User: I have two sequences to work from. The first is the target, a DUF2934 domain-containing protein from Chromatiaceae: MNVDPNDSPTPEQRHEMIEIAAYYLAECRGFSSEEAESDWFAAERVIDALIAERRLDRSMERERRSVAIRNALVIQES
The second is the starting binder, a nanobody, numbered sequentially along the chain shown: QVKLQESGGGLVQPGESLTLSCAVSVRIFSHSIMGWYRQAPGKQREMVASIAFTGLTNYLDSVKGRFTVSRDNTKNTVKLQMNSLKPEDTAIYYCNAGRYEGPYLVDYWGQGTQVTVSS

The two are predicted to dock like this:
Amino acid sequence: MNVDPNDSPTPEQRHEMIEIAAYYLAECRGFSSEEAESDWFAAERVIDALIAERRLDRSMERERRSVAIRNALVIQES
Amino acid sequence: QVKLQESGGGLVQPGESLTLSCAVSVRIFSHSIMGWYRQAPGKQREMVASIAFTGLTNYLDSVKGRFTVSRDNTKNTVKLQMNSLKPEDTAIYYCNAGRYEGPYLVDYWGQGTQVTVSS
């Protein structure tokens, strides 16, 4: 229940997180069906990197995951 | 099993206003680009307005300043406020959602709602 020895997202959670990341990548480019596959695989690489860095885990709520993913995709340097 | 449902169309006089609304299923609404398209008799369907999940908007040039798209992410609704309506705005208006399903950007369409501006 509250004790989970595996912190990694489930396959379903990973898929959803890739959908979120792909969306934000496409939003930056203005959406194009021609680039959809490219956005998906770029999103997959970002999500897997965040999982490996332990910045996304199984217990994170959906809204917090969405914000974390969006923030990770935004390169902000002043 | 209706995924997008438009409402608010009707017959109005030039210069009047209408508000269109689109109710969207929660699975389609999340992290989607929402839009309003219209198709006038004898013409191709055209994008009128779009609104990203973050709230960023785009408009067809001929409706800028008259139409306003908005989304309420807590109610899963998208609205199109149409002011200063002209006979040229007469069309069927469609709600659209685009979202990823795997490596594919999938479009979902509503049934459409008629807007008629009398001459």
Where does the nanobody sit, and how do we know?

Reply: All of it is computed: the poses, contacts and rankings come from a structure prediction model, and no assay has measured binding. In the model, the nanobody lies across a mostly helical surface of the target. That surface mixes aromatic residues (Tyr23, Tyr24, Phe31, Trp40) with acidic ones (Glu19, Glu27, Glu37, Asp39). In the binder, CDR1 places His31 against Ile20, Tyr23 and Tyr24, and Ile33 against Phe31. CDR2 meets Tyr23, Tyr24 and Glu27. CDR3 brings Arg99 to Glu19 in a salt bridge, Tyr100 into a pocket lined by Ala22, Tyr23, Ala26, Ala36 and Trp40, and Pro103 against Glu37 and Trp40.

User: Trial 1 is F53R, in CDR2. Phe53 lies against the target's Tyr23. What does arginine do there?

Reply: It ranks far better than the start and becomes the incumbent. The backbone hydrogen bond from position 53 to Tyr23 survives the swap. The arginine side chain still lies along Tyr23, and it also reaches Tyr24, with a hydrogen bond. A likely reason is that a long polar side chain suits this tyrosine-rich patch better than a greasy ring does.

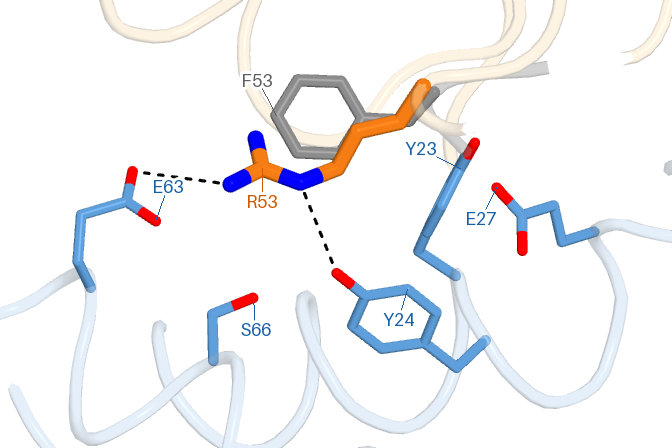
F53R beside target residues Tyr23, Tyr24, Glu27, Glu63 and Ser66, with the old side chain in gray, the new one in orange and the target in blue. These views use one predicted model apiece and draw its polar contacts as dashes; only those that persist from model to model count as bonds in the text.

User: Trial 2 combines S32G + R99L + L105M. Binder Ser32 is at the edge of the site near Tyr23, Arg99 pairs with Glu19, and Leu105 touches Phe31 and the target's own Ser32. How does the trio fare?

Reply: It is a far poorer predicted binder, so the incumbent stays. The model no longer settles on a reliable pose, which leaves no new contacts to compare. Losing arginine's positive charge opposite Glu19 is a plausible contributor, but three mutations arrive together and the trial cannot divide the blame.

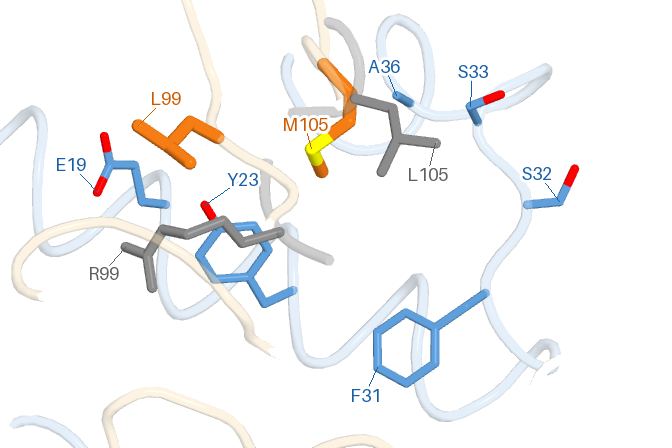
R99L and L105M near target residues Glu19, Tyr23, Phe31, Ser32, Ser33 and Ala36.

User: Trial 3 is G102L, in CDR3. Gly102 only grazes Trp40. Does a larger, greasy residue help?

Reply: No, predicted affinity falls, and the incumbent is kept. Leu102 gains no real hold on Trp40. Elsewhere, Thr54 loses its hydrogen bond to Glu27, Ile33 loses Tyr23, and Tyr100 loses Phe31. New contacts from His31 to Tyr24 and from Ala52 to Phe31 don't make up for it. Perhaps the added bulk disturbs the fit of the loop.

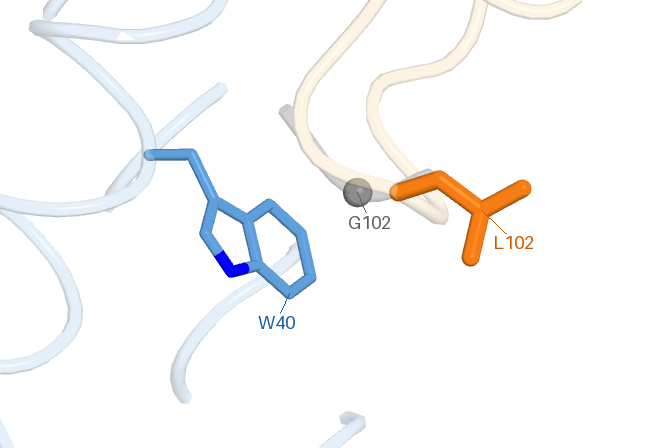
G102L beside target residue Trp40.

User: Trial 4 is I33L, in CDR1, where Ile33 touches Tyr23 and Phe31. Does the shape of the side chain matter?

Reply: Hardly: the two designs rank about level, and the incumbent stays. Leu33 keeps Phe31 but gives up Tyr23. Both residues are greasy and equal in size, so a near tie is unsurprising.

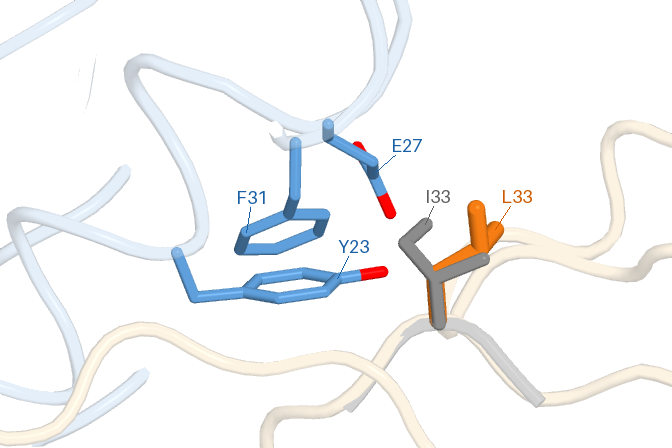
I33L beside target residues Tyr23, Glu27 and Phe31.

User: Trial 5 is P103F. Pro103, in CDR3, rests on Glu37, Trp40 and Phe41. Would an aromatic ring do better among those neighbors?

Reply: The mutation is predicted to destabilize the complex strongly, and the incumbent holds. Phe103 still meets Glu37 and Trp40 but not Phe41. Contacts also go missing at a distance: Ile33 with Tyr23, Tyr100 with Phe31, and Leu105 with the target's Ser32. The ring may simply be too bulky for a spot that proline fills neatly.

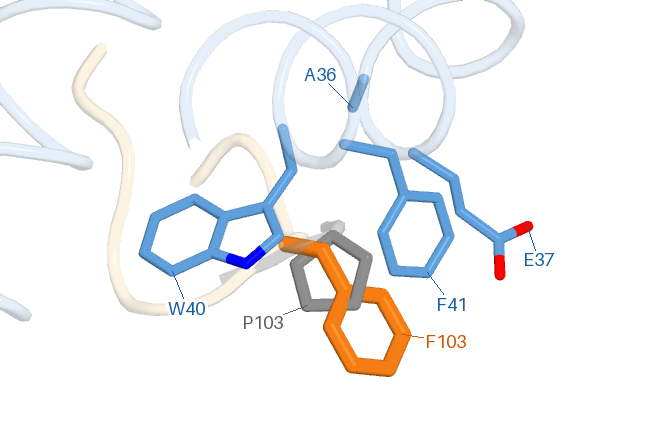
P103F beside target residues Ala36, Glu37, Trp40 and Phe41.

User: Trial 6 is Y100F. Tyr100 sits in the CDR3 pocket and hydrogen-bonds to Asp39. The mutation removes just the hydroxyl. What does that cost?

Reply: Nothing, by this prediction: the variant ranks better and becomes the incumbent. The hydrogen bond to Asp39 goes, yet Phe100 still fills the pocket among Ala22, Tyr23, Ala26, Ala36, Asp39 and Trp40. Pro103 gains a backbone-to-backbone hydrogen bond with Glu37, while Ile33 loses Tyr23 and Leu105 loses the target's Ser32. One reading is that a purely greasy ring suits this largely nonpolar pocket, and that the lost hydrogen bond was worth little.

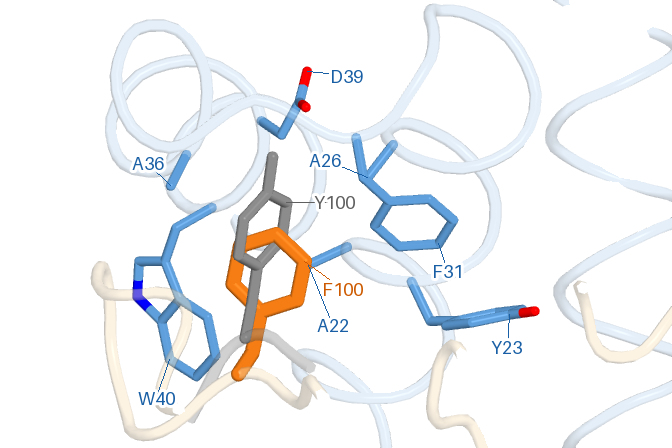
Y100F among target residues Ala22, Tyr23, Ala26, Phe31, Ala36, Asp39 and Trp40.

User: Trial 7 returns to Gly102 with G102N. The glycine sits close to His15 and Trp40 without a firm contact to either. Is a small polar side chain acceptable?

Reply: It ranks far worse, and the incumbent stays. The model finds no dependable pose, so there are no contacts to read. Along with G102L, this suggests that position 102 has little tolerance for a side chain, whether greasy or polar.

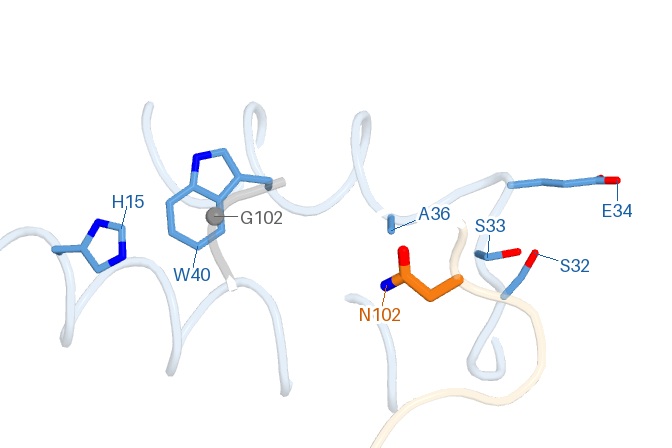
G102N laid onto the earlier design's pose, near target residues His15, Ser32, Ser33, Glu34, Ala36 and Trp40.

User: Trial 8 is I33L + A52T + G98L. Ile33 touches Phe31, Ala52 touches Glu27, and Gly98 has no steady contact with the target. What happens when all three change?

Reply: The combination is a better predicted binder and becomes the incumbent. Leu33 stays on Phe31. Thr52 keeps its contact with Glu27 and adds a hydrogen bond, as a hydroxyl beside an acid can. Leu98 reaches Phe31, greasy against aromatic. Arg53 also forms a salt bridge with Glu63. I33L was neutral on its own in an earlier background, but nothing here separates the contributions of the three.

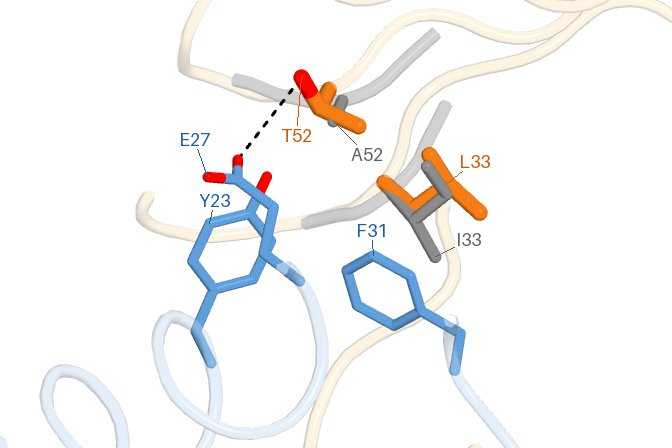
I33L and A52T beside target residues Tyr23, Glu27 and Phe31.

User: Trial 9 is G102D, which puts a negative charge at that same glycine. Any better than the others?

Reply: No, it is predicted to be very harmful, and the incumbent is unchanged. Again the model commits to no pose. An acid may be unwelcome on a surface that already holds Glu19 and Glu37, but uncharged asparagine fails as badly, so charge can't be the whole explanation.

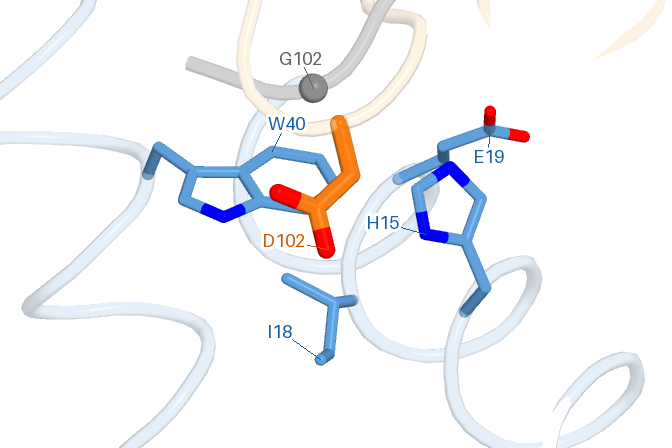
G102D laid onto the earlier design's pose, near target residues His15, Ile18, Glu19 and Trp40.

User: Trial 10 is Y104H. Tyr104, in CDR3, has only a marginal contact with Ala36. Does its identity matter?

Reply: Apparently not. The mutation is predicted to be harmless, with the ranking about the same, and the incumbent remains. His104 has the same marginal contact with Ala36, which fits a residue at the rim of the interface.

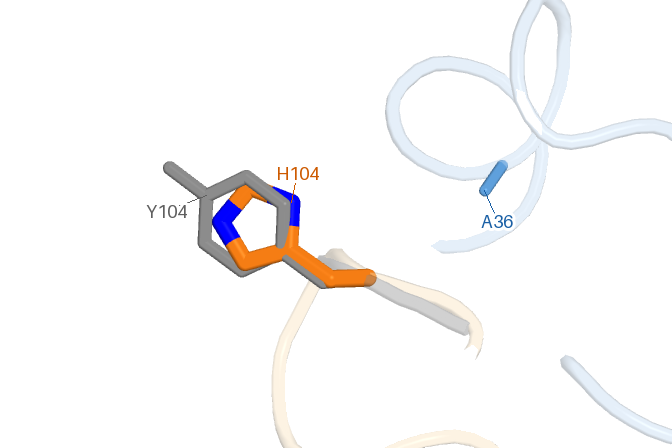
Y104H beside target residue Ala36.

User: Trial 11 is T52Y, replacing the CDR2 threonine that hydrogen-bonds to Glu27. Is a large aromatic residue a fair exchange?

Reply: It is close to an even one: predicted affinity barely moves, and the incumbent stays. Tyr52 loses the hydrogen bond but still touches Glu27 and reaches Phe31 as well. The new aromatic contact may offset the lost polar one.

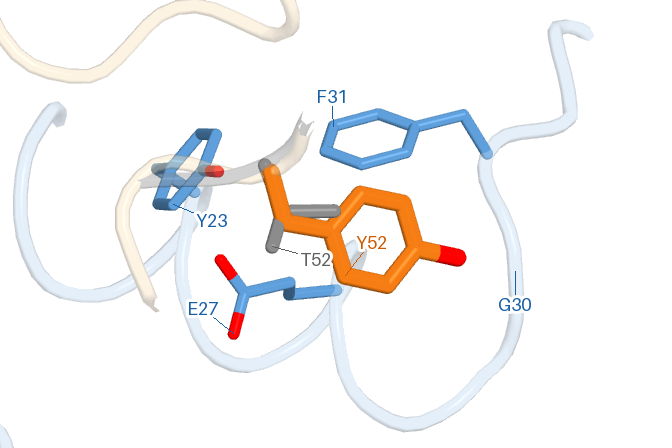
T52Y beside target residues Tyr23, Glu27, Gly30 and Phe31.

User: Trial 12 is L33R. Leu33 rests on Phe31, so a charged residue looks like a drastic change. Is it?

Reply: Not in the model, where the variant ranks about level with the incumbent, which is kept. Arg33 still lies against Phe31. Arginine has a long, partly greasy chain, which may be enough to stand in for leucine.

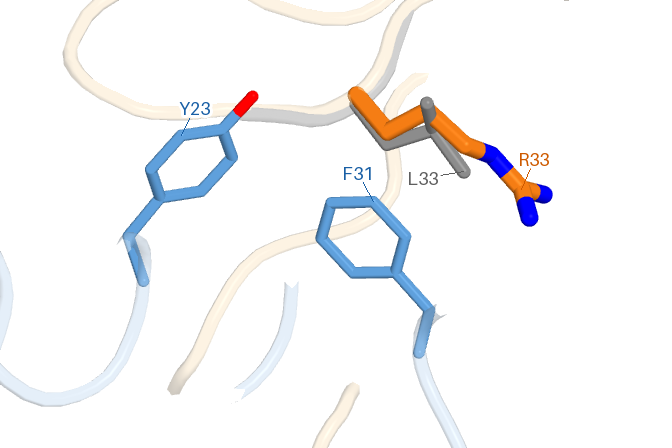
L33R beside target residues Tyr23 and Phe31.

User: Trial 13 is H31Y. His31, in CDR1, touches Ile20, Tyr23 and Tyr24 and hydrogen-bonds to Ser66. Can tyrosine take over?

Reply: Yes, with no real change in rank, so the incumbent stays. Tyr31 reproduces every one of those contacts, including the hydrogen bond; both residues are aromatic and can hydrogen-bond. The salt bridge between Arg53 and Glu63 disappears, without a visible penalty.

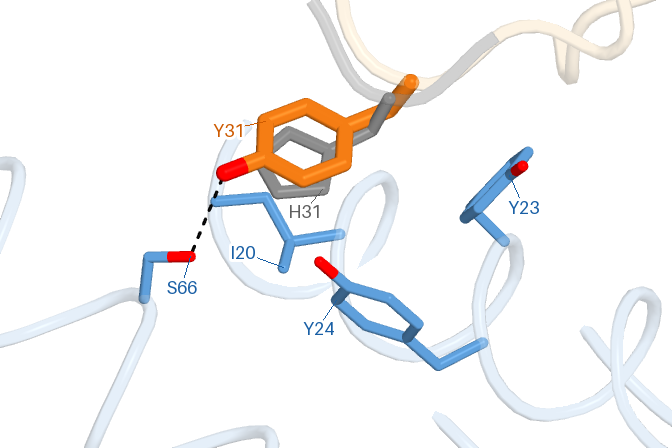
H31Y beside target residues Ile20, Tyr23, Tyr24 and Ser66.

User: Trial 14 is L33A + R99E + F100L. That trims the residue on Phe31, reverses the charge facing Glu19, and swaps the pocket's aromatic ring for leucine. What is the result?

Reply: The trio is predicted to destabilize the complex severely, and the incumbent holds. No trustworthy pose emerges. Glu99 would put a negative charge where Arg99 meets the acidic Glu19, so repulsion is a reasonable suspicion. Still, the smaller side chains at 33 and 100 could share the blame.

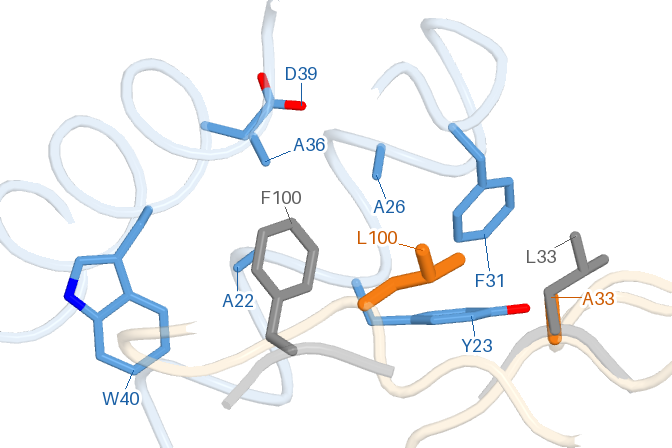
L33A and F100L laid onto the earlier design's pose, near target residues Ala22, Tyr23, Ala26, Phe31, Ala36, Asp39 and Trp40.

User: Trial 15 is V26D + S32H + L98I. Val26 sits loosely near Arg62, binder Ser32 loosely near Tyr23, and Leu98 firmly against Phe31. Does the set help?

Reply: It ranks worse, so the incumbent stays. Asp26 makes no steady contact, even with positively charged Arg62 nearby. His32 is as loosely placed as serine was, and Ile98 loses Phe31. That last loss is the clearest change at the interface, but the trial doesn't isolate it as the cause.

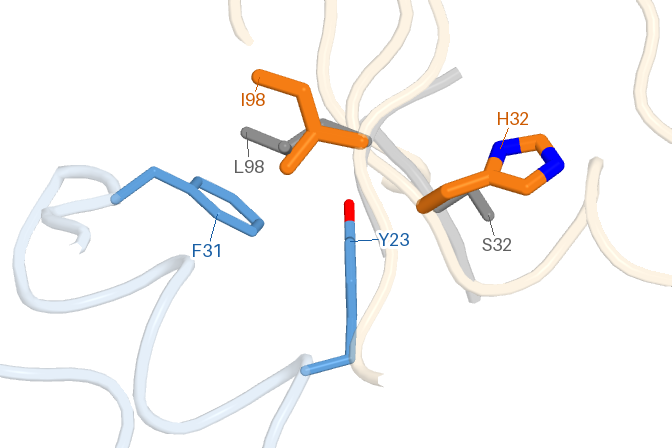
S32H and L98I beside target residues Tyr23 and Phe31.

User: Trial 16 is R53Q. Arg53 now bonds to Tyr24 and forms a salt bridge with Glu63, while its backbone hydrogen-bonds to Tyr23 and Glu27. Is the charge essential?

Reply: Seemingly not: the two rank about the same, and the incumbent is retained. Gln53 keeps both backbone hydrogen bonds and still lies against Tyr23 and Tyr24. It loses the salt bridge and the side-chain bond to Tyr24, while His31 picks up a hydrogen bond to Tyr24. Length and polarity may matter more here than charge.

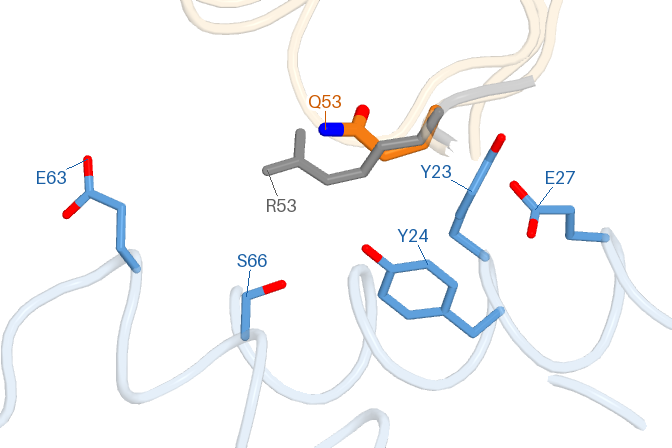
R53Q beside target residues Tyr23, Tyr24, Glu27, Glu63 and Ser66.

User: Trial 17 is L33P. Position 33 has taken isoleucine, leucine and arginine. Does it take proline?

Reply: No, this one ranks far worse, and the incumbent stands. Pro33 does touch Phe31, and Tyr23 too, so local contact is not what is missing. His31 loses Tyr24, and the backbone of Arg53 loses its hydrogen bond to Glu27. Proline's rigidity may disturb the shape of CDR1.

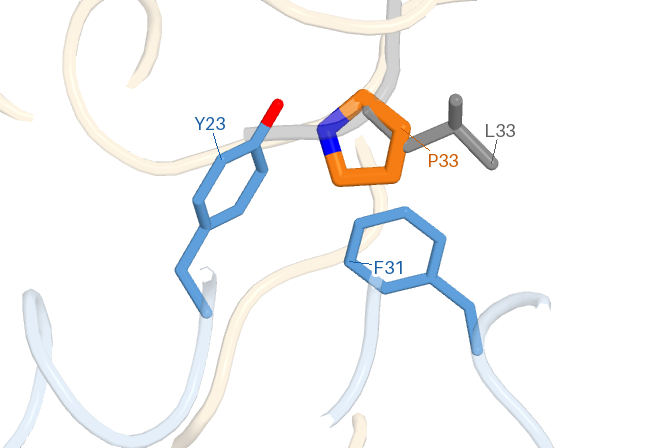
L33P beside target residues Tyr23 and Phe31.

User: Which design comes out on top?

Reply: The incumbent from trial 8, which carries I33L + A52T + F53R + G98L + Y100F and ranks far better than the start. The model is confident of its interface, though real binding remains untested. Its sequence is: QVKLQESGGGLVQPGESLTLSCAVSVRIFSHSLMGWYRQAPGKQREMVASITRTGLTNYLDSVKGRFTVSRDNTKNTVKLQMNSLKPEDTAIYYCNALRFEGPYLVDYWGQGTQVTVSS

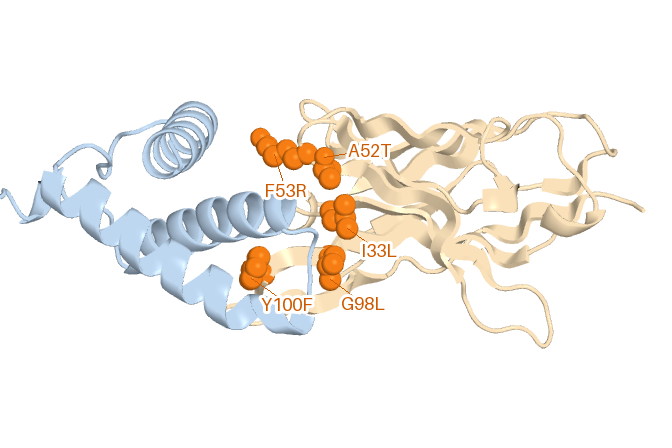
The whole final complex, with the target in pale blue, the binder in pale orange and the side chains that differ from the start as orange spheres.

User: So what does this target want from a binder?

Reply: The predictions favor an aromatic, fully greasy residue at 100, in the pocket formed by Ala22, Tyr23, Ala26, Ala36 and Trp40: phenylalanine ranks above tyrosine, while leucine was tried only within a failing trio. At 53, facing Tyr23 and Tyr24, they favor a long polar side chain; arginine and glutamine are about equal, and arginine ranks far above phenylalanine.

Position 99 probably wants a positive charge opposite Glu19, since both trials that removed it fell far, though always alongside other mutations. At 98, leucine against Phe31 looks useful, again only from combined changes. Position 52 accepts threonine or tyrosine near Glu27, and 31 accepts histidine or tyrosine.

Position 33 needs contact with Phe31 but is not fussy about how: isoleucine, leucine and arginine all serve, while proline is best avoided. The firmest warnings concern the CDR3 turn. Keep glycine at 102, where leucine, asparagine and aspartate all rank lower, and keep proline at 103 rather than phenylalanine. On this surface, a well-shaped loop seems to count for as much as any single contact.